User: The target is a DUF4242 domain-containing protein from bacteria.

Target sequence: MKVFMADRNLPGITMDQLAGAQQAAIQKSQDSTEQGRPVKYLRSMYVPGDDRCMCLFEAESPDDVRRVNDEAGIPYERVVEAHDLAPRS

Starting nanobody: DVQLVESGGGLVQPGGSLRLSCAASGFTFSIYNMGWFRQAPGKEREFIGSIMWGGGRTFYAVSEKGRFTISRDNSKNTLYLQMNSLRPEDTAVYYCAAFLYSGSTSKSYWGQGTLVTVSS

This is the structural model for those sequences.
């Protein structure tokens, strides 16, 4: 599977709402997987100064990630392939 | 009890316009993100767009071509979809949905749908 970034602006969102949105993304990813379209929520970066949230998912296609986010009700401006570059140990 | 009831569907000629309404009850409408979806016969449910709780910022599906406008009236607990320049391929059952996010839970609610048929 590949990694995709859902890139979005969430004006006015609180940290409590972000936690709930994260839970929705996790649940809809699990639902998608159970329906035969594997999606796994990895993590998010939230930038409070910009109200920007960048969420990483593992999936077979960006359309599966779009569907998960649409079904979770979480808006996004784009879903693009990304590489999660961690420092070497 | 949470209820979402869509209305305003019907038969319309190609090129025509319709305004759908979604009346909400049983929850604090103003703190929910609201969205419109549709499902044509034999197809998967398709996202049209959504509108955020706060300032009413809207988001539309990538495939949306600018013919549809989403709005909300928090004083009337009502979500709207204005559809213009309708085409036969817009024929579908249209659903509204409500989404709540909380640190311990997330909730979604769906209406029963209203049928829009675009035909001569």

Expert: All structures and outcomes here are computed predictions, with no experimental confirmation.

User: The first candidate carries Y101F, S102D and S108E in CDR3. Y101 lies against target Q17, G20, A21, A24 and I74 and hydrogen-bonds to the A72 and G73 backbone; the serines make little contact. Is this bad news for binding?

Expert: No, it's predicted to be good news, and all three mutations carry forward. F101 loses the hydrogen bonds but keeps the packing, and E108 forms a salt bridge with target K28. That charge pair may help, and the largely nonpolar patch seems not to need a hydroxyl.

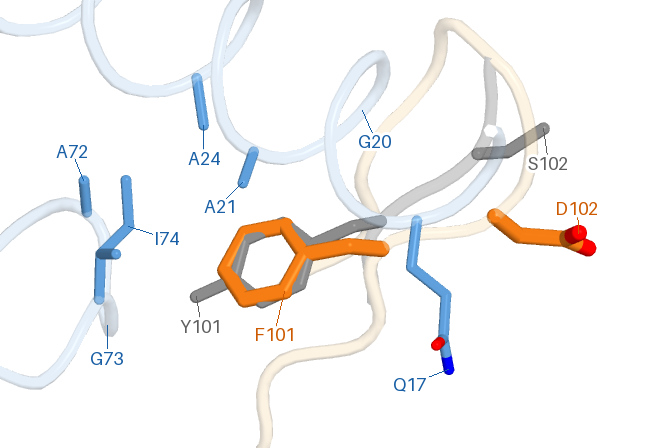
Y101F and S102D near target G20, A24 and I74, with old side chains gray, new ones orange and target residues blue. In every panel, a dashed line is a polar contact in that particular model; some don't hold up in repeat predictions, and the text doesn't count them.

User: Binder F59, in CDR2, rests on target P75, while S106 grazes target G20 and A24. Would binding be better or worse after F59I and S106E?

Expert: Far worse, by prediction. No reliable complex emerges, so the cause is uncertain, though a flat ring may suit proline better than branched isoleucine does.

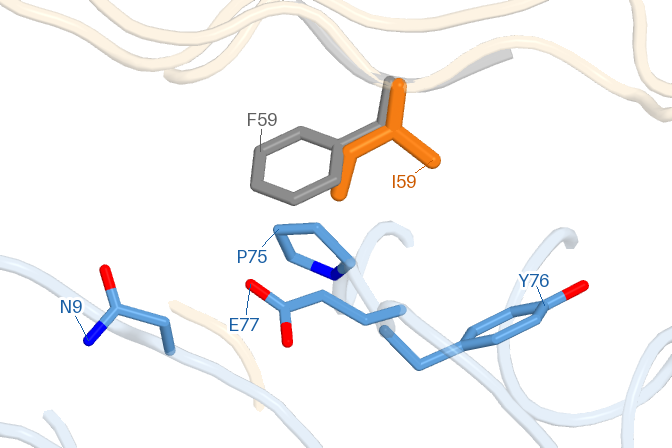
F59I overlaid on the earlier pose, near target P75 and Y76.

User: Do N33S, F99W, D102T and S104K leave the target more firmly bound? N33, in CDR1, hydrogen-bonds to target G73's backbone, F99 meets target A72 and G73, and the others hardly touch.

Expert: Yes, more firmly in the model, making this the best design so far. W99 keeps the packing and hydrogen-bonds to target E71's backbone, while T102 forms a backbone bond with target G20. S33 and K104 lack stable contacts. Tryptophan's ring NH plausibly helps, although its effect isn't isolated.

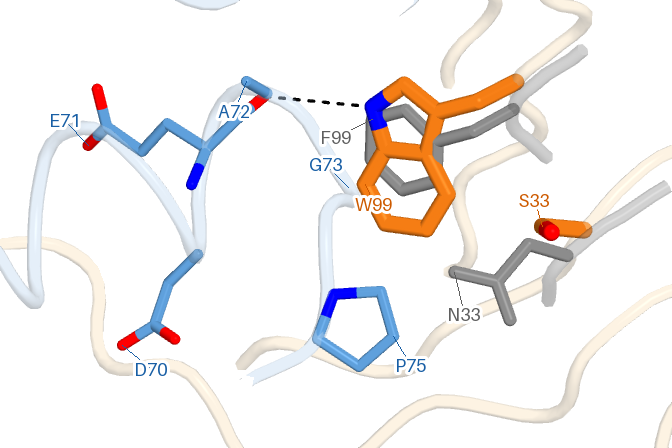
F99W and N33S near target E71, A72 and G73.

User: Binder F101 covers the target helix around G20, S106 skims it, and E108 pairs with target K28. True or false: F101R, S106P and E108D loosen binding.

Expert: True, predicted binding is far weaker, with no dependable pose. Arginine probably fits the nonpolar patch poorly, and proline may distort CDR3.

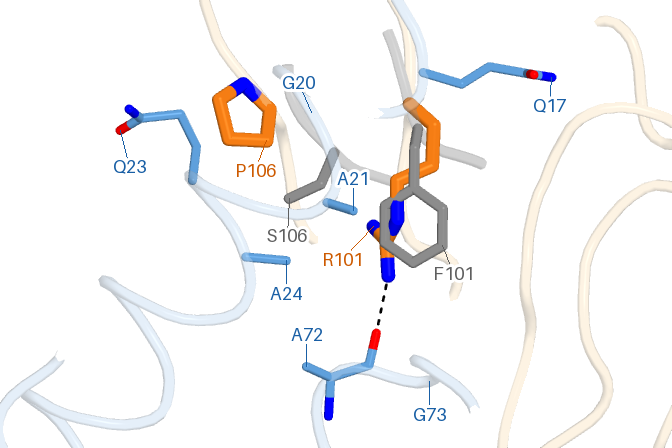
F101R and S106P near target Q17, G20 and A24.

User: Are S33Y, G55D, W99D and T102S bad news? S33 and G55 have no stable contacts, while W99 and T102 bond to the target backbone at E71 and G20, respectively.

Expert: Yes, very bad news in the prediction, which finds no convincing complex. Replacing a broad ring with a small charge beside target E71 is a likely contributor.

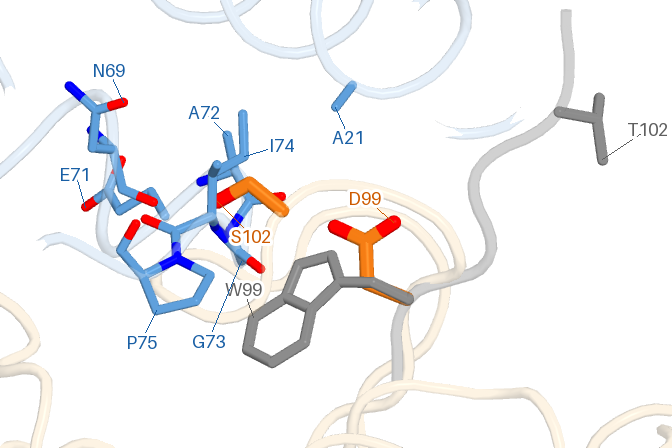
T102S and W99D overlaid on the earlier pose, near target E71 and A72.

User: Binder R57 contacts target N9, P11 and E77, F59 meets target P75, and T102 and G103 bond to target G20 and D16. Better or worse after R57K, F59T, T102A and G103S?

Expert: Much worse, as modelled, with the binder's placement unresolved. Lost aromatic packing or crowding at the glycine could be responsible.

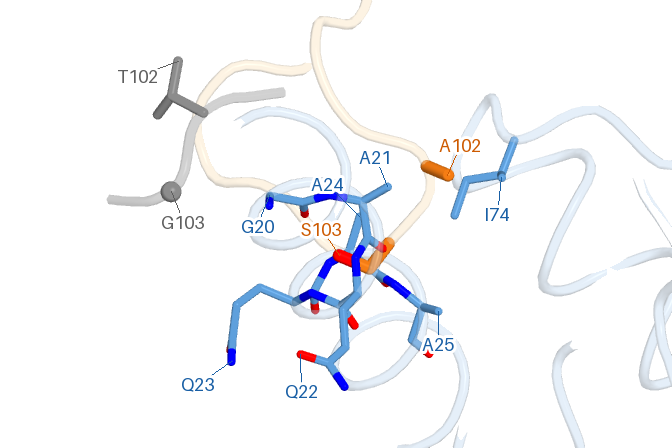
G103S and T102A overlaid on the earlier pose, near target G20 and A24.

User: I'm curious whether M52R and T102S give a firmer hold. M52, in CDR2, touches target P11, and T102 has its backbone bond to target G20.

Expert: No, the computed hold is far weaker, with no trustworthy pose. Serine can make the same backbone bond, so suspicion falls more on putting a charge against proline.

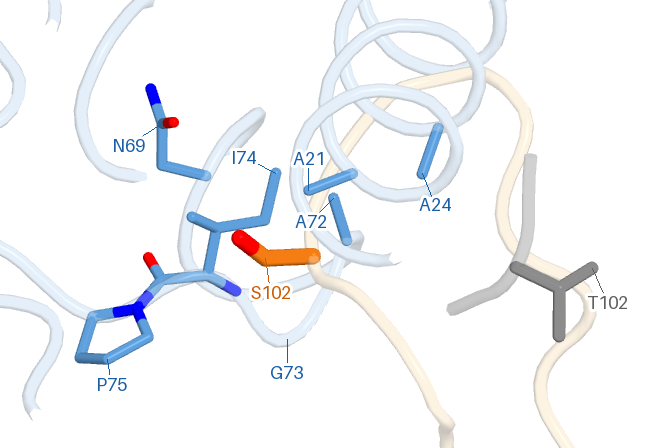
T102S overlaid on the earlier pose, near target A21 and A24.

User: Binder W99 and F101 both pack around target G73, and T102 bonds to target G20. True or false: W99I, F101R and T102E weaken binding.

Expert: True, it's expected to be far weaker, and no clear binding mode appears. Removing both rings probably strips away central packing.

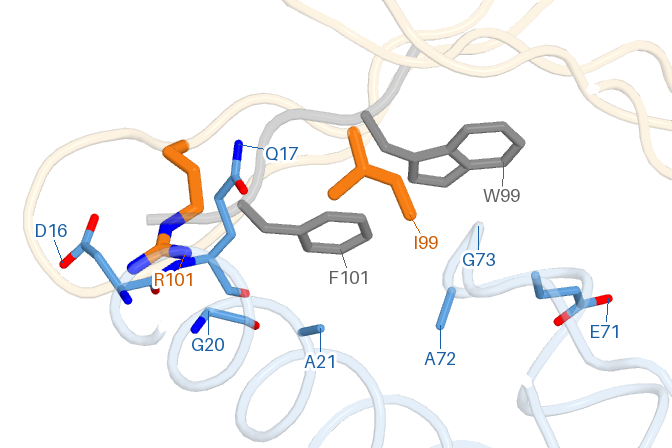
F101R and W99I overlaid on the earlier pose, near target G20 and G73.

User: Are T102N, S106Y and E108D bad news? T102 bonds to target G20, S106 brushes target A24, and E108 pairs with target K28.

Expert: No, neither good nor bad by prediction, so they aren't kept. Y106 lies against target A24 and K28, and D108 retains the salt bridge, but the bond to target G20 and F101's contact with target I74 disappear. Gains and losses may cancel.

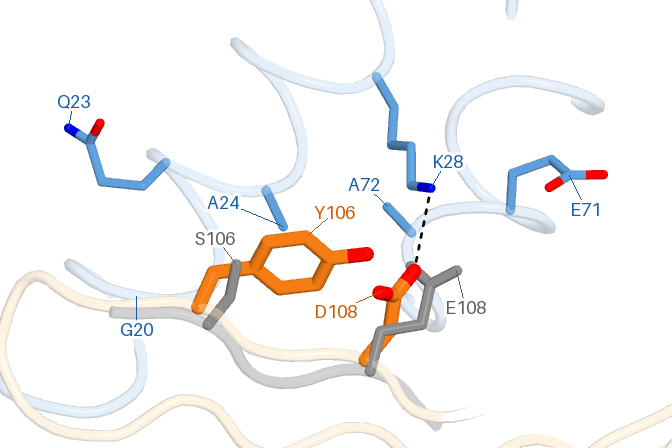
S106Y and E108D near target A24 and K28.

User: Would binding be better or worse after W99F, F101Y, T102S and E108S? In that order, the current residues engage target E71, the patch around A21, G20 and K28.

Expert: Far worse, the model suggests. Both rings still pack, and Y101 regains its hydrogen bonds, but the bonds to target E71 and G20 and the K28 salt bridge vanish. Those losses apparently outweigh anything the hydroxyl offers.

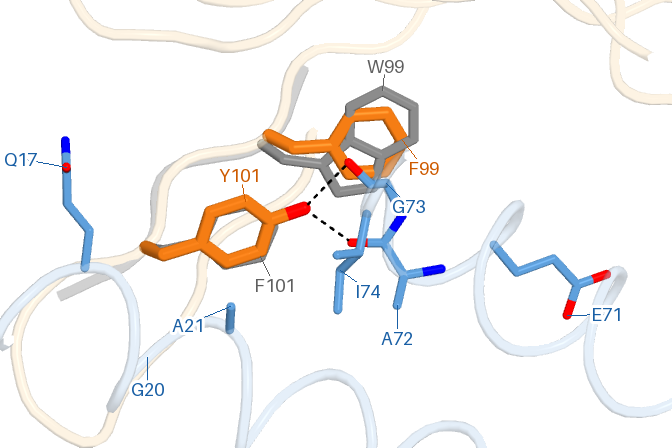
F101Y and W99F near target E71, A72 and G73.

User: Do W53L, R57M and G103H hold the target more firmly? W53, in CDR2, sits against target I13 and Q17, R57 pairs with target E77, and G103's backbone bonds to target D16.

Expert: No, much less firmly in the prediction, which cannot place the binder reliably. Leucine may cover too little surface, and histidine may crowd target D16.

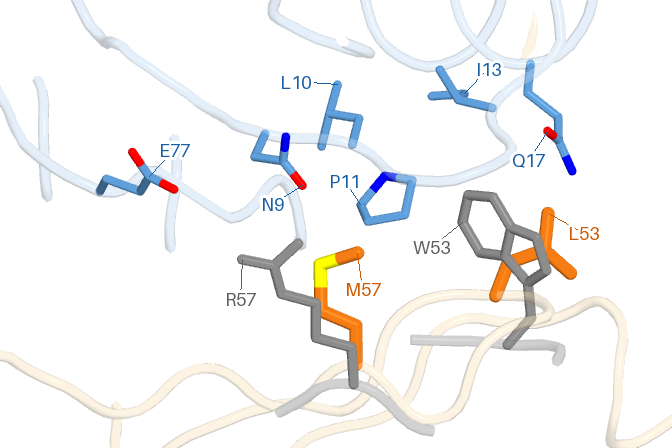
R57M and W53L overlaid on the earlier pose, near target I13, Q17 and E77.

User: True or false: W53V, W99Q, G103Y and E108R reduce binding. The existing residues meet target I13, E71, D16 and K28, respectively.

Expert: True, computed binding drops sharply, leaving no credible pose. Two large rings are lost, and R108 would likely repel target K28.

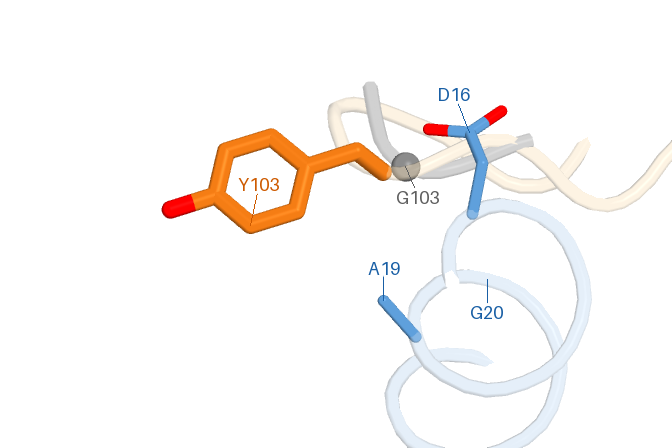
G103Y near target D16, A19 and G20.

User: Binder R57 reaches target N9 and E77, F59 covers target P75, G103 bonds to target D16, and S106 hardly touches. Are R57H, F59L, G103E and S106R bad news?

Expert: Yes, very bad news for predicted binding. Without a settled complex the cause is unclear, though E103 would bring bulk and like charge toward target D16.

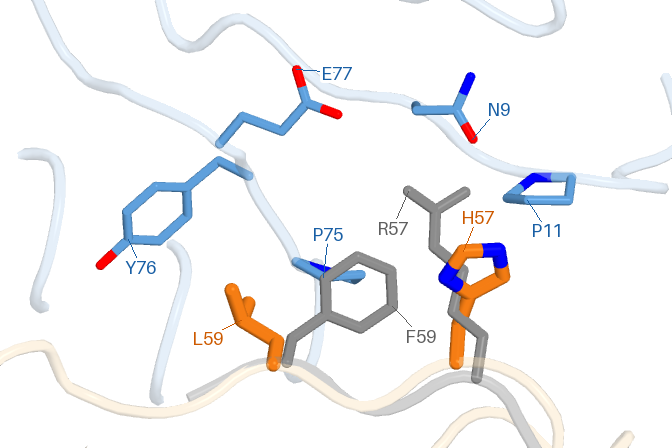
R57H and F59L overlaid on the earlier pose, near target N9, P75 and E77.

User: Better or worse after M52F, R57T, W99S and F101T? M52 and R57 touch target P11, while W99 and F101 share target G73.

Expert: Much worse, according to the model, with no well-defined pose. Small polar side chains probably cannot replace the two CDR3 rings.

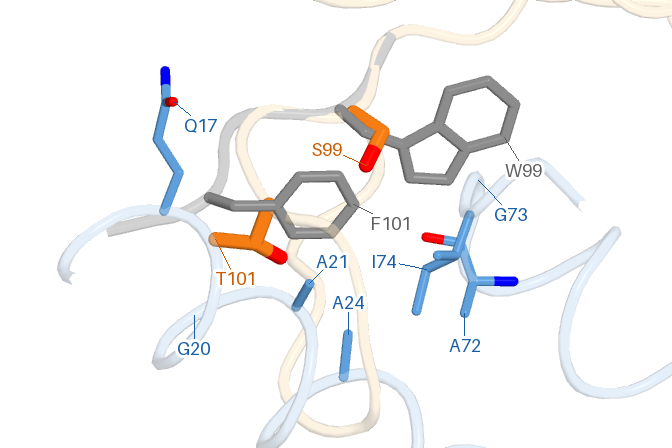
F101T and W99S overlaid on the earlier pose, near target A21, A72 and G73.

User: Binder R57 hydrogen-bonds to target N9, leans on P11 and forms a salt bridge with E77; binder T105 grazes target G20. Do R57H and T105D give a firmer hold?

Expert: Yes, a firmer one is predicted, and this becomes the best design so far. H57 only brushes target P11, and D105 target Q23, while binder S106 gains a hydrogen bond to target G20's backbone. CDR3 may settle better, but given arginine's lost interactions, the contacts don't readily explain the gain.

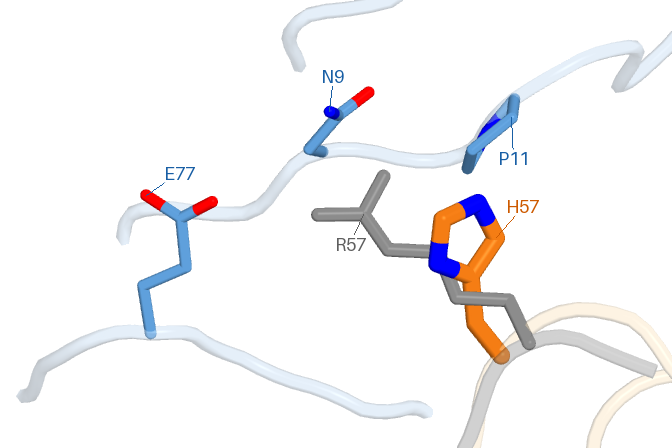
R57H near target N9, P11 and E77.

User: True or false: F59W, T102A, S106N and E108D loosen binding. F59 now spans target P75 and Y76, T102 makes little contact, S106 bonds to target G20, and E108 pairs with target K28.

Expert: True, modelled binding is less tight. W59 contacts target G73, I74 and P75 but leaves Y76. N106 and D108 keep their partners, while binder G103 loses a bond to target D16. The larger ring may shift the fit.

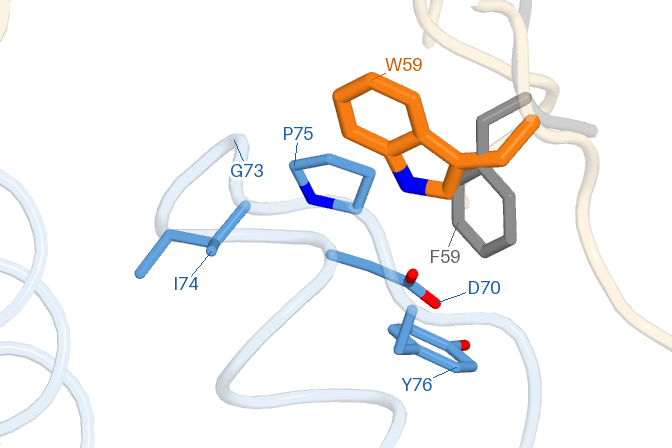
F59W near target G73, I74, P75 and Y76.

User: Are W53Y, F59L, D105S and S106G bad news? W53 covers target I13 and Q17, F59 covers target P75 and Y76, D105 skims target Q23, and S106 bonds to target G20.

Expert: Yes, the prediction is far worse. Y53 trades its packing for a hydrogen bond to target Q17, S105 grazes target G20, and G106 loses contact. L59 keeps the same partners, so the losses at binder positions 53 and 106 seem likelier causes.

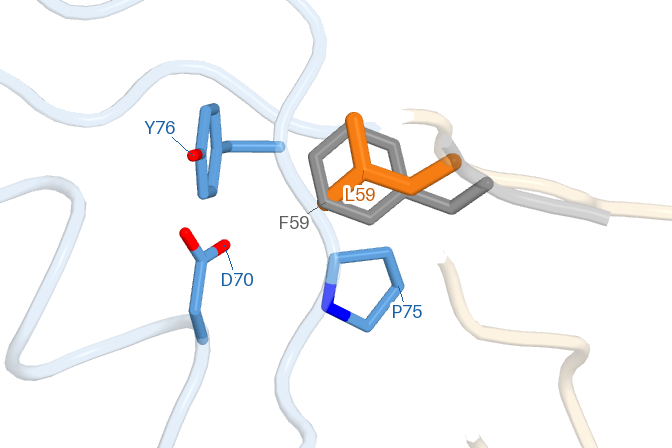
F59L near target D70, P75 and Y76.

User: Binder W99 bonds to target E71's backbone, and G103 to target D16. Would binding be better or worse after W99F and G103A?

Expert: Far worse, as computed. F99 still rests on target A72 and G73 but cannot donate the hydrogen bond. A103 presses against target D16 and keeps only the backbone-to-backbone bond. Either lost bond could matter, however conservative these mutations look.

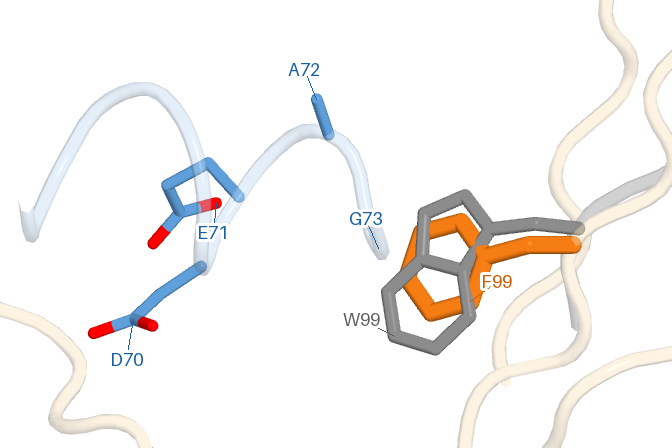
W99F near target E71, A72 and G73.

User: Which design is best overall?

Expert: The one carrying N33S, R57H, F99W, Y101F, S102T, S104K, T105D and S108E, which is predicted to bind far better than the starting nanobody.

Its sequence: DVQLVESGGGLVQPGGSLRLSCAASGFTFSIYSMGWFRQAPGKEREFIGSIMWGGGHTFYAVSEKGRFTISRDNSKNTLYLQMNSLRPEDTAVYYCAAWLFTGKDSKEYWGQGTLVTVSS

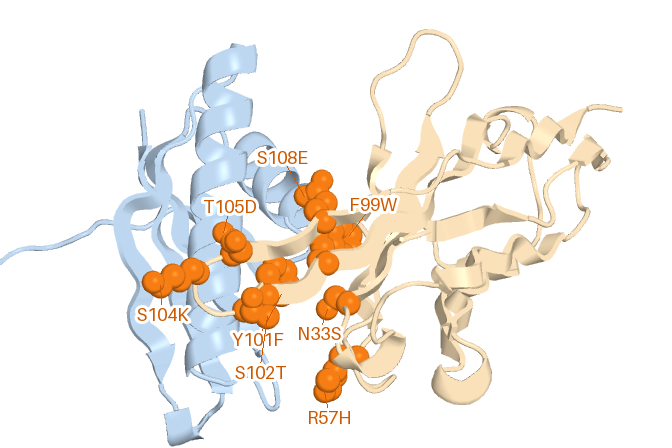
The final complex, with the target pale blue, the binder pale orange and side chains that differ from the start as orange spheres.

User: What does this target want from a binder?

Expert: The mutations come in groups, so individual roles are inferred. The predictions favor aromatic rings in CDR3: W99 lying on target A72 and G73 while bonding to E71's backbone, and F101 covering target Q17, G20, A21, A24 and I74. Around them, they favor glycine at 103 beside target D16, a small hydrogen-bond donor at 106 for target G20, and an acidic residue at 108 facing target K28.

In CDR2, they favor hydrophobic packing, with W53 on target I13 and Q17, and M52 and F59 around target P75; position 57 needs no salt bridge. Framework F37, E44 and F47 meet target E71, R37 and D70, respectively, but are never varied. The predictions disfavor combinations that shrink the aromatic residues, put charge at binder positions 52, 99 or 101, add a side chain at 103, or remove the acid at 108.